Q: The target is the cyclin N-terminal domain of human Cyclin-F: QASQAVSKQQVFSVQKGLNDTMRYILIDWLVEVATMKDFTSLCLHLTVECVDRYLRRRLVPRYRLQLLGIACMVICTRFISKEILTIREAVWLTDNTYKYEDLVRMMGEIVSALEGKI

The starting binder is an antibody Fv, with heavy (HC) and light (LC) chains each numbered sequentially: VH: EVQLVQSGAEVKKPGESLKISCKGSGYSFTTRHIGWVRQMPGKGLEWMGDIFPKLSEITYSEKFKVQVTISADKSISTAYLQWSSLKASDTAMYYCARLTRTGYFSDTYYYLYWGQGTLVTVSS VL: DIVMTQTPLSLSVTPGQPASISCRSSQSLLDSDGNTNLHWYLQKPGQSPQLLIYKASDRASGVPDRFSGSGSGTDFTLKISRVEAEDVGVYYCSQLTQYSGTFGQGTKVEIK

Predicted structure:
């Protein structure tokens, strides 16, 4: 509806070349990961919130969007889940699209952009 | 575990229609491209095209785009390859294969999971 | 379409000896992500193709370390350091995008 449309527009105000369809596909994939790992709906919601907060602050090229998503999940599991998503598992879940070091760097970028307020 | 299970071998005559299937399981079917690859007897692999089921986005190889129809039924996690009028030259093994990542996140494409193949024989 | 040319088209190898397969593309396979969009598949007799090497040099899960890929731009090589009986089959290089895809002609590897 109208409030949802305004919220989505605000999320992408900084972005170049990203759209709602790409976010939808990313979230669907994160749901798949959360289901496979038996993470709670709270973990998933916080992960999506983390993604949206980062997107409002930093330009993300298309090829890094999946990295952002999984890195947010890695961070969020450390605050609220009894089982964490390890960095090695996260890399494997992307079919090794990214390296271990890329994920670590992305996590640091997320924490910096959100001023540690995860 | 990820599995792609294809429909069984077909023996057809020229001019007949045919629809073969590839059922995906062990993953979220709609979120991965499914490609089709032809292998004529004694020949190499030929990419025919693929589909991204979530958005019903289909891409064909130029060679095949007027010869076949690619489709999917999301409700039963199945992709299809279809001919309206078979020719003897359509005799081949047909494989479906699943992309390991969507094209919305990366330009790098490769097939990690493959179906067992469907042999199609078209003869008078 | 990008043309993928493999040499040799057939290779007969004594068990335990190395093998090398060349793949050349008609244009650069460096993608916008900075990755090389060149992949190798093995089709063993009577089987479906299986992914062997992706992004020119990364081994797929479960692929022995005797397989290695190298190259960049338009020239690529697959090496088998010591060929074993289970390595018999046809090797294909490939590039795929959301808009096109091509395989090399295949290189048949046999044991003599």
């Amino acid at each position: 509806q109208a409030s949802q449309a305004v919220s989505k527009q605000q999320v992408f105000s900084v972005q170049k070349g990203l759209n709602d369809t790409m976010r939808y596909i990313l979230i669907d994939w994160l749901v798949e990961v959360a289901t496979m790992k038996d993470f709670t709906s709270l973990c998933l919601h916080l992960t999506v919130e983390c993604v949206d907060r980062y997107l409002r602050r930093r330009l993300v090229p298309r090829y890094r969007l999946q990295l952002l998503g999984i890195a947010c999940m890695v961070i969020c599991t450390r605050f609220i889940s009894k089982e964490i998503l390890t960095i090695r598992e996260a890399v494997w879940l992307t079919d090794n699209t990214y390296k271990y070091e890329d994920l670590v760097r992305m996590m640091g970028e997320i924490v910096s952009a959100l001023e540690g307020k995860i | 575990e990820v599995q792609l299970v294809q429909s069984g071998a077909e023996v057809k005559k020229p001019g007949e229609s045919l629809k073969i299937s590839c059922k995906g399981s062990g993953y979220s079917f709609t979120t991965r491209h499914i490609g089709w690859v032809r292998q004529m007897p004694g020949k190499g692999l030929e990419w025919m095209g693929d589909i991204f089921p979530k958005l019903s986005e289909i891409t064909y190889s130029e060679k095949f785009k007027v010869q076949v129809t690619i489709s999917a039924d999301k409700s039963i996690s199945t992709a299809y390859l279809q001919w309206s009028s078979l020719k003897a030259s359509d005799t081949a093994m047909y494989y479906c294969a699943r992309l390991t990542r969507t094209g919305y996140f990366s330009d790098t494409y490769y097939y990690l999971y493959w179906g067992q193949g469907t042999l199609v024989t078209v003869s008078s | 379409d990008i043309v993928m040319t493999q040499t040799p088209l057939s290779l007969s190898v004594t068990p335990g000896q190395p093998a090398s397969i060349s793949c050349r593309s008609s244009q650069s396979l460096l993608d916008s992500d900075g990755n090389t969009n060149l992949h190798w598949y093995l089709q063993k007799p009577g089987q479906s193709p299986q992914l062997l090497i992706y992004k020119a040099s990364d081994r797929a899960s479960g692929v022995p370390d005797r397989f290695s890929g190298s190259g960049s731009g338009t020239d690529f090589t697959l090496k088998i350091s010591r060929v074993e009986a289970e390595d018999v089959g046809v090797y294909y290089c490939s590039q795929l995008t959301q808009y096109s895809g091509t395989f090399g002609q295949g290189t048949k590897v046999e044991i003599k």

Where is the site?

A: It spans helical residues within Thr21 to Glu32 and Arg62 to Gln66, plus loop residues Pro61 and Asp95 to Lys99. All structures here are modelled, and the effects on binding are predicted from them, not measured.

Q: What does HC Y110A + LC D33M do?

A: The pair is expected to hurt. In the parent, the best design so far, HC Tyr110 grazes target Asp95 and LC Asp33 rests against target Tyr63. The variant has no reliable placement, and neither substitution can be blamed alone.

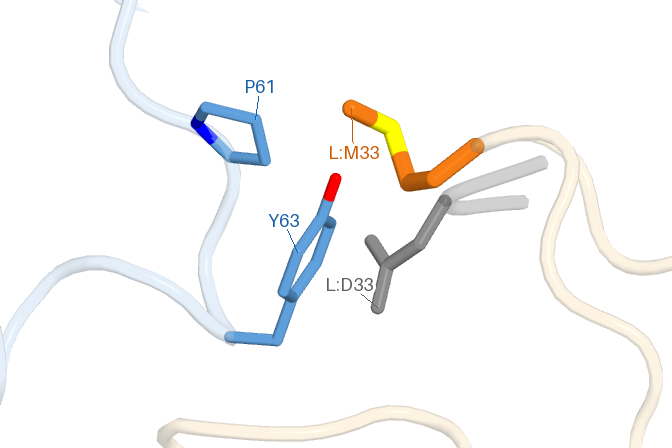
LC D33M near target Pro61 and Tyr63, with the parent overlaid on the new pose (old side chain gray, new orange, target blue). Only one of the repeated predictions is pictured each time, with dashes for its possible hydrogen bonds; the text follows the consensus of the predictions, so the two can differ.

Q: And HC F52V + K54Y?

A: This is predicted to be harmless but no improvement, so the parent stays. Val52 loses phenylalanine's contact with target Ile25. Tyr54 keeps the hydrogen bond to target Tyr24 but gives up lysine's salt bridge to Asp28. New packing by HC Tyr27 against target Met36, Trp92 and Leu93 may compensate.

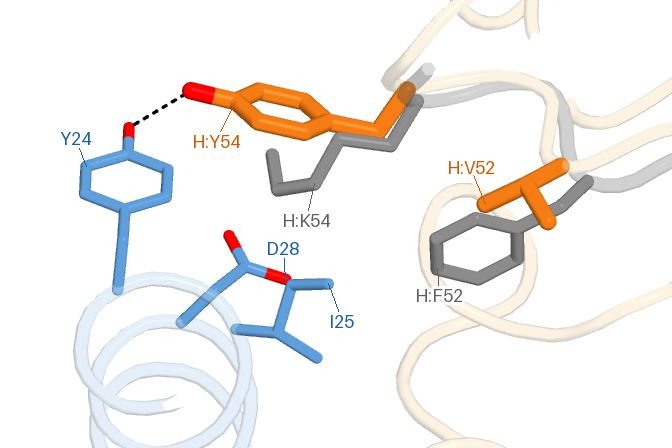
HC F52V + K54Y beside target Tyr24, Ile25 and Asp28.

Q: How about HC L55N + LC D33Q?

A: It ranks worse. HC Leu55 lies against target Thr21 in the parent, and LC Asp33 against Tyr63. Polar asparagine may replace leucine's packing poorly, but the new pose is uncertain and the two effects are inseparable.

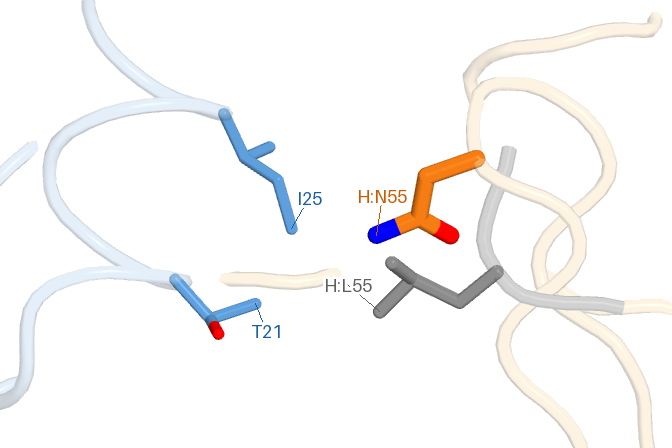
HC L55N near target Thr21 and Ile25.

Q: What happens with HC Y104I?

A: It is predicted to be very harmful. Tyr104, in CDR-H3, packs against target Ile25 and Arg62, and its backbone hydrogen-bonds to Arg62. No dependable pose emerges with isoleucine, whose branched shape may be a poor substitute for a flat ring.

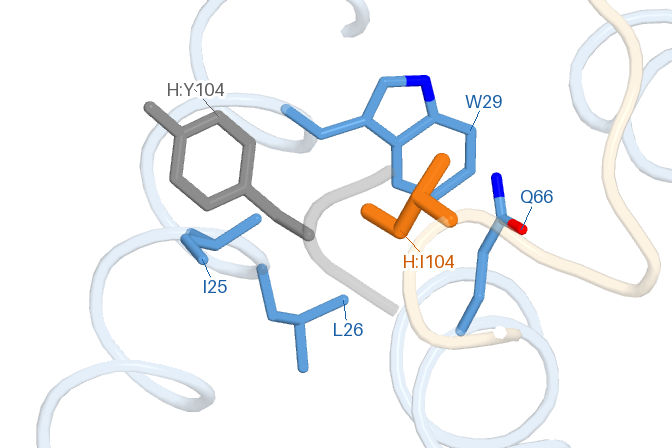
HC Y104I, with the parent overlaid on the new pose, near target Ile25, Leu26, Trp29 and Gln66.

Q: And HC T31K?

A: That ranks far worse. Thr31, in CDR-H1, sits against target Asp28. Lysine might seem a natural partner for that acid, yet the variant cannot be placed with confidence. Perhaps this spot cannot accommodate a long, charged side chain.

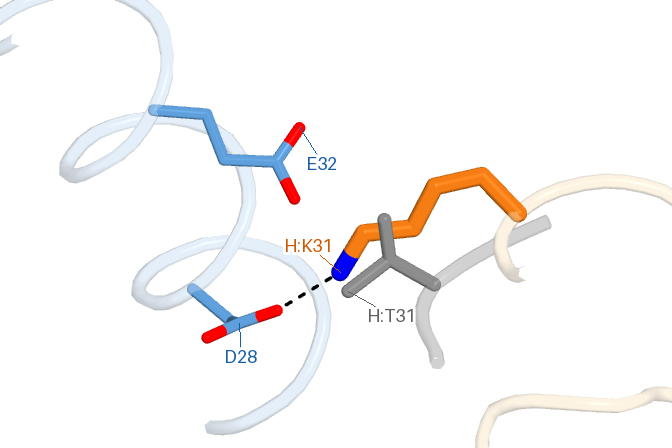
HC T31K near target Asp28 and Glu32.

Q: What about HC T30S + Y104R?

A: This step is expected to hurt badly. Thr30 only brushes target Asp28, whereas Tyr104 lies against Ile25 and Arg62. Placing a positive charge near those two is the likelier problem, though the pose is unresolved and neither substitution is isolated.

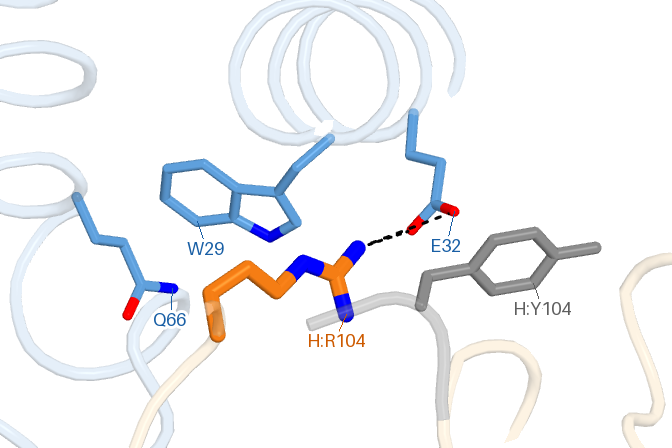
HC Y104R, with the parent overlaid on the new pose, near target Trp29, Glu32 and Gln66.

Q: How does HC Y104F fare?

A: It ranks worse, though less severely than isoleucine. Phenylalanine retains the ring that meets target Ile25 and Arg62 in the parent, suggesting that both ring and hydroxyl matter. Without a trustworthy pose, the contacts leave the hydroxyl's role unexplained.

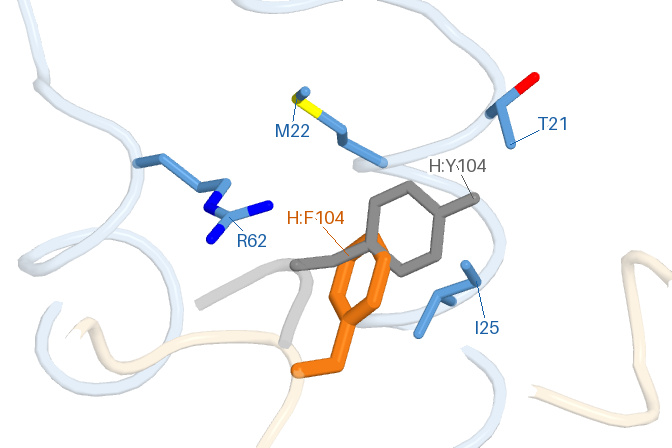
HC Y104F near target Thr21, Met22, Ile25 and Arg62.

Q: And HC R101L?

A: It is predicted to be helpful, and the variant becomes the parent. Arg101, in CDR-H3, hardly reaches target Asp95, while leucine packs against Gln66. The pose shifts: HC Arg32 forms a salt bridge with target Asp95, HC Leu55 meets target Ile25, and HC Tyr104 meets target Met22. A shorter, neutral residue may let the loop settle better.

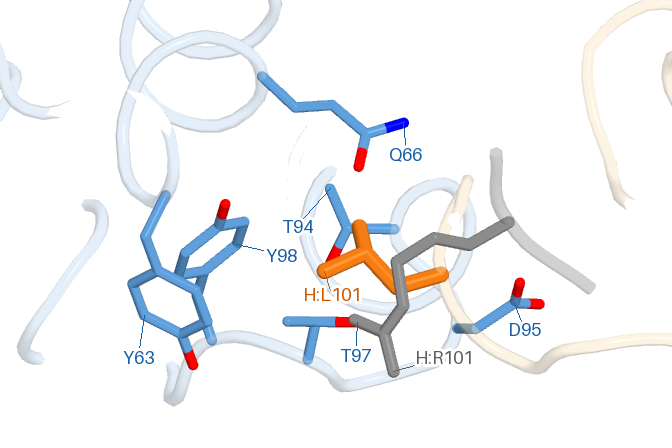
HC R101L among target Tyr63, Gln66, Asp95 and their neighbours.

Q: What does HC K54Q + LC N35F do?

A: The pair ranks better and is carried forward. HC Gln54, in CDR-H2, trades the salt bridge with target Asp28 for a hydrogen bond. In CDR-L1, Phe35 packs against target Tyr63, which asparagine only skims, although HC Leu55 leaves target Ile25. Pairing aromatic rings is a plausible gain, but neither substitution earns the credit alone.

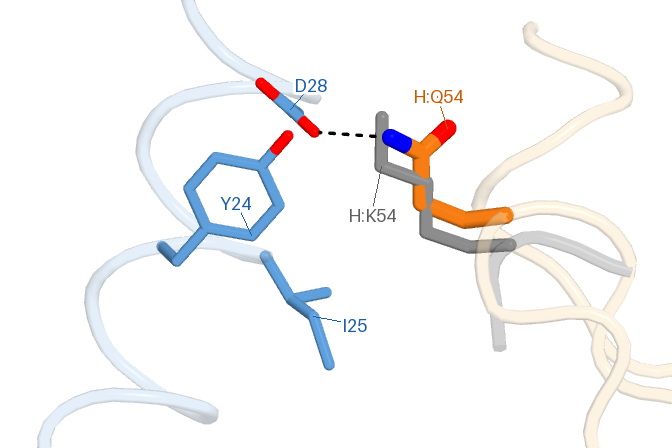
HC K54Q beside target Tyr24, Ile25 and Asp28.

Q: How about HC R32Y?

A: It ranks about level and is not kept. Arg32 bonds to target Asp95 and the Leu93 backbone. Tyrosine instead lies against target Trp29 and hydrogen-bonds to it and Gln66. HC Ser28 and Thr30 lose their hydrogen bonds to target Glu32, so gains and losses seem to cancel.

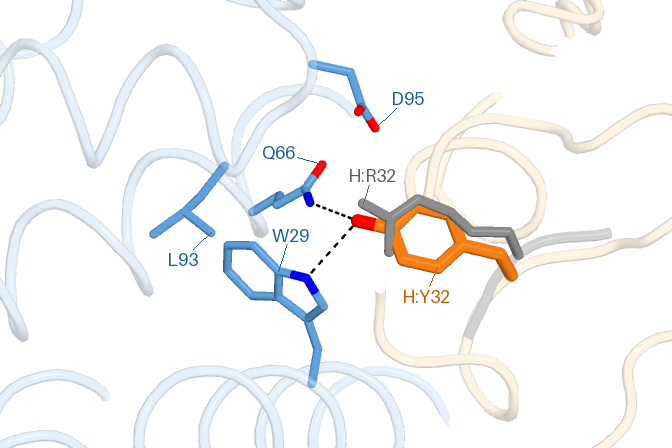
HC R32Y among target Trp29, Gln66, Leu93 and Asp95.

Q: And HC T102R?

A: That substitution is predicted to be harmful. Thr102 hydrogen-bonds to target Gln66 and Tyr98, and its backbone also bonds to Gln66. Arginine keeps the packing against target Tyr63 and Thr97 but loses those bonds, probably because it cannot mimic a short hydroxyl-bearing side chain.

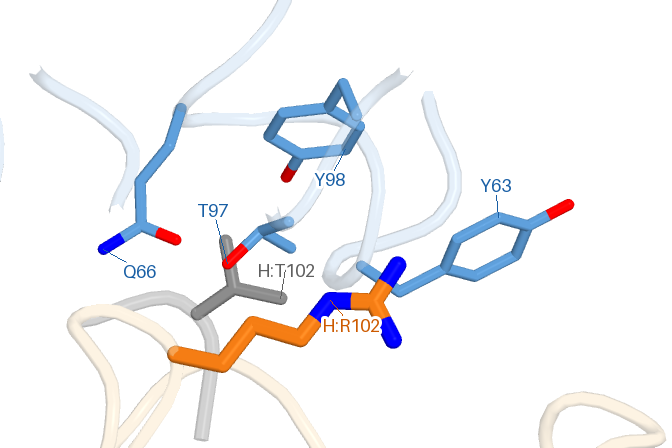
HC T102R among target Tyr63, Gln66, Thr97 and Tyr98.

Q: What happens with HC T31L?

A: Leucine is expected to help and joins the parent. Thr31 by now touches target Trp29; leucine reaches Ile25 and Asp28 as well, and HC Leu55 regains target Ile25. Covering this largely nonpolar patch apparently outweighs hydrogen bonds lost nearby, and suggests that lysine's trouble is more charge than bulk.

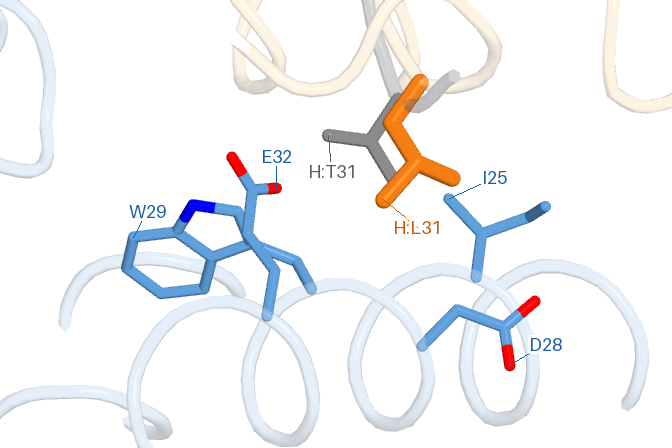
HC T31L beside target Ile25, Asp28, Trp29 and Glu32.

Q: And HC L101N?

A: The change is predicted to be harmless, with no gain, so leucine stays. Leu101 packs against target Trp29 and Gln66, whereas Asn101 hydrogen-bonds to Gln66, Asp95 and the Leu93 backbone. Since either serves, the earlier improvement may owe more to removing arginine than to adding hydrophobicity.

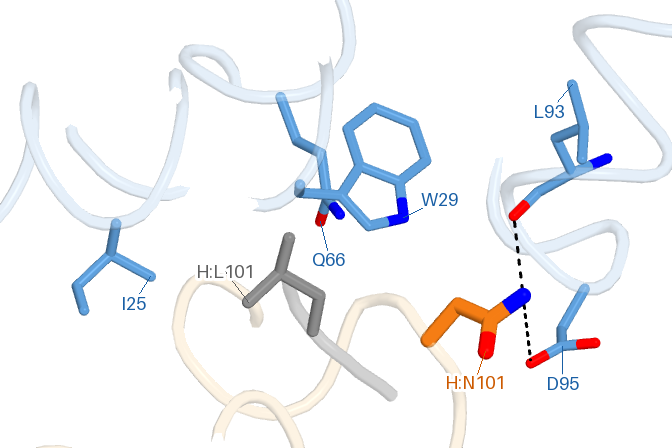
HC L101N among target Trp29, Gln66, Leu93 and Asp95.

Q: What about HC T100A + T102S?

A: Together they rank worse. Thr100 presses against target Asp95, which alanine scarcely reaches. Ser102 keeps a hydroxyl but bonds to target Thr97 instead of Gln66 and Tyr98. Threonine's methyl may orient that hydroxyl, though either substitution could be responsible.

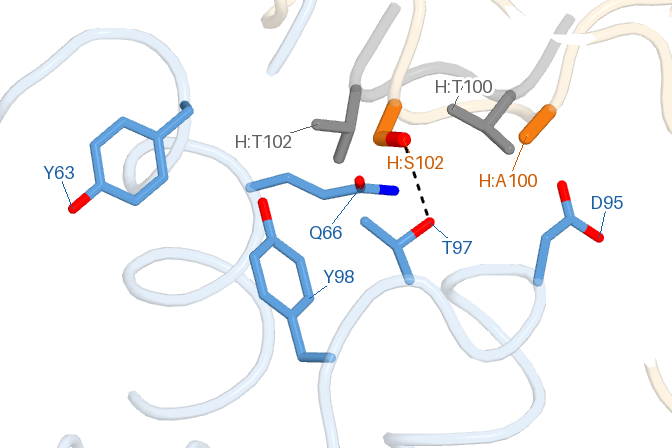
HC T100A + T102S near target Gln66, Asp95, Thr97 and Tyr98.

Q: Which design is best overall?

A: The one carrying HC T31L + K54Q + R101L and LC N35F. It ranks far better than the start, with a confidently predicted interface: VH: EVQLVQSGAEVKKPGESLKISCKGSGYSFTLRHIGWVRQMPGKGLEWMGDIFPQLSEITYSEKFKVQVTISADKSISTAYLQWSSLKASDTAMYYCARLTLTGYFSDTYYYLYWGQGTLVTVSS VL: DIVMTQTPLSLSVTPGQPASISCRSSQSLLDSDGFTNLHWYLQKPGQSPQLLIYKASDRASGVPDRFSGSGSGTDFTLKISRVEAEDVGVYYCSQLTQYSGTFGQGTKVEIK

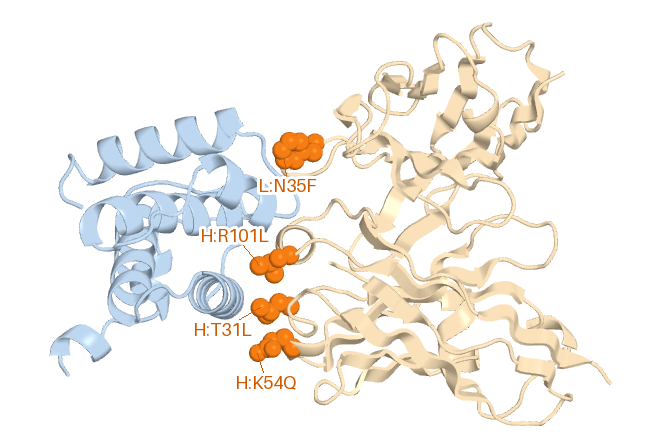
The final complex, with the target pale blue, the binder pale orange and the substituted side chains as orange spheres.

Q: What does this target want from a binder?

A: The predictions favor nonpolar cover around target Ile25 and Trp29. HC Leu31 touches both, while HC Phe52, Leu55, Tyr104 and Phe105 gather around Ile25. They also favor a neutral residue, leucine or asparagine, at HC 101, and, as a pair, LC Phe35 against target Tyr63 with HC Gln54 bonded to target Asp28.

Polar contacts complete the modelled interface. HC Thr102 bonds to target Gln66 and Tyr98, HC Thr100 sits against target Asp95, and HC Arg98 and Asp107 form salt bridges with target Asp95 and Arg62, respectively. The predictions argue against replacing HC Tyr104, even with phenylalanine, trimming both of those threonines together, or putting long, positively charged side chains at HC 31, 101 or 102.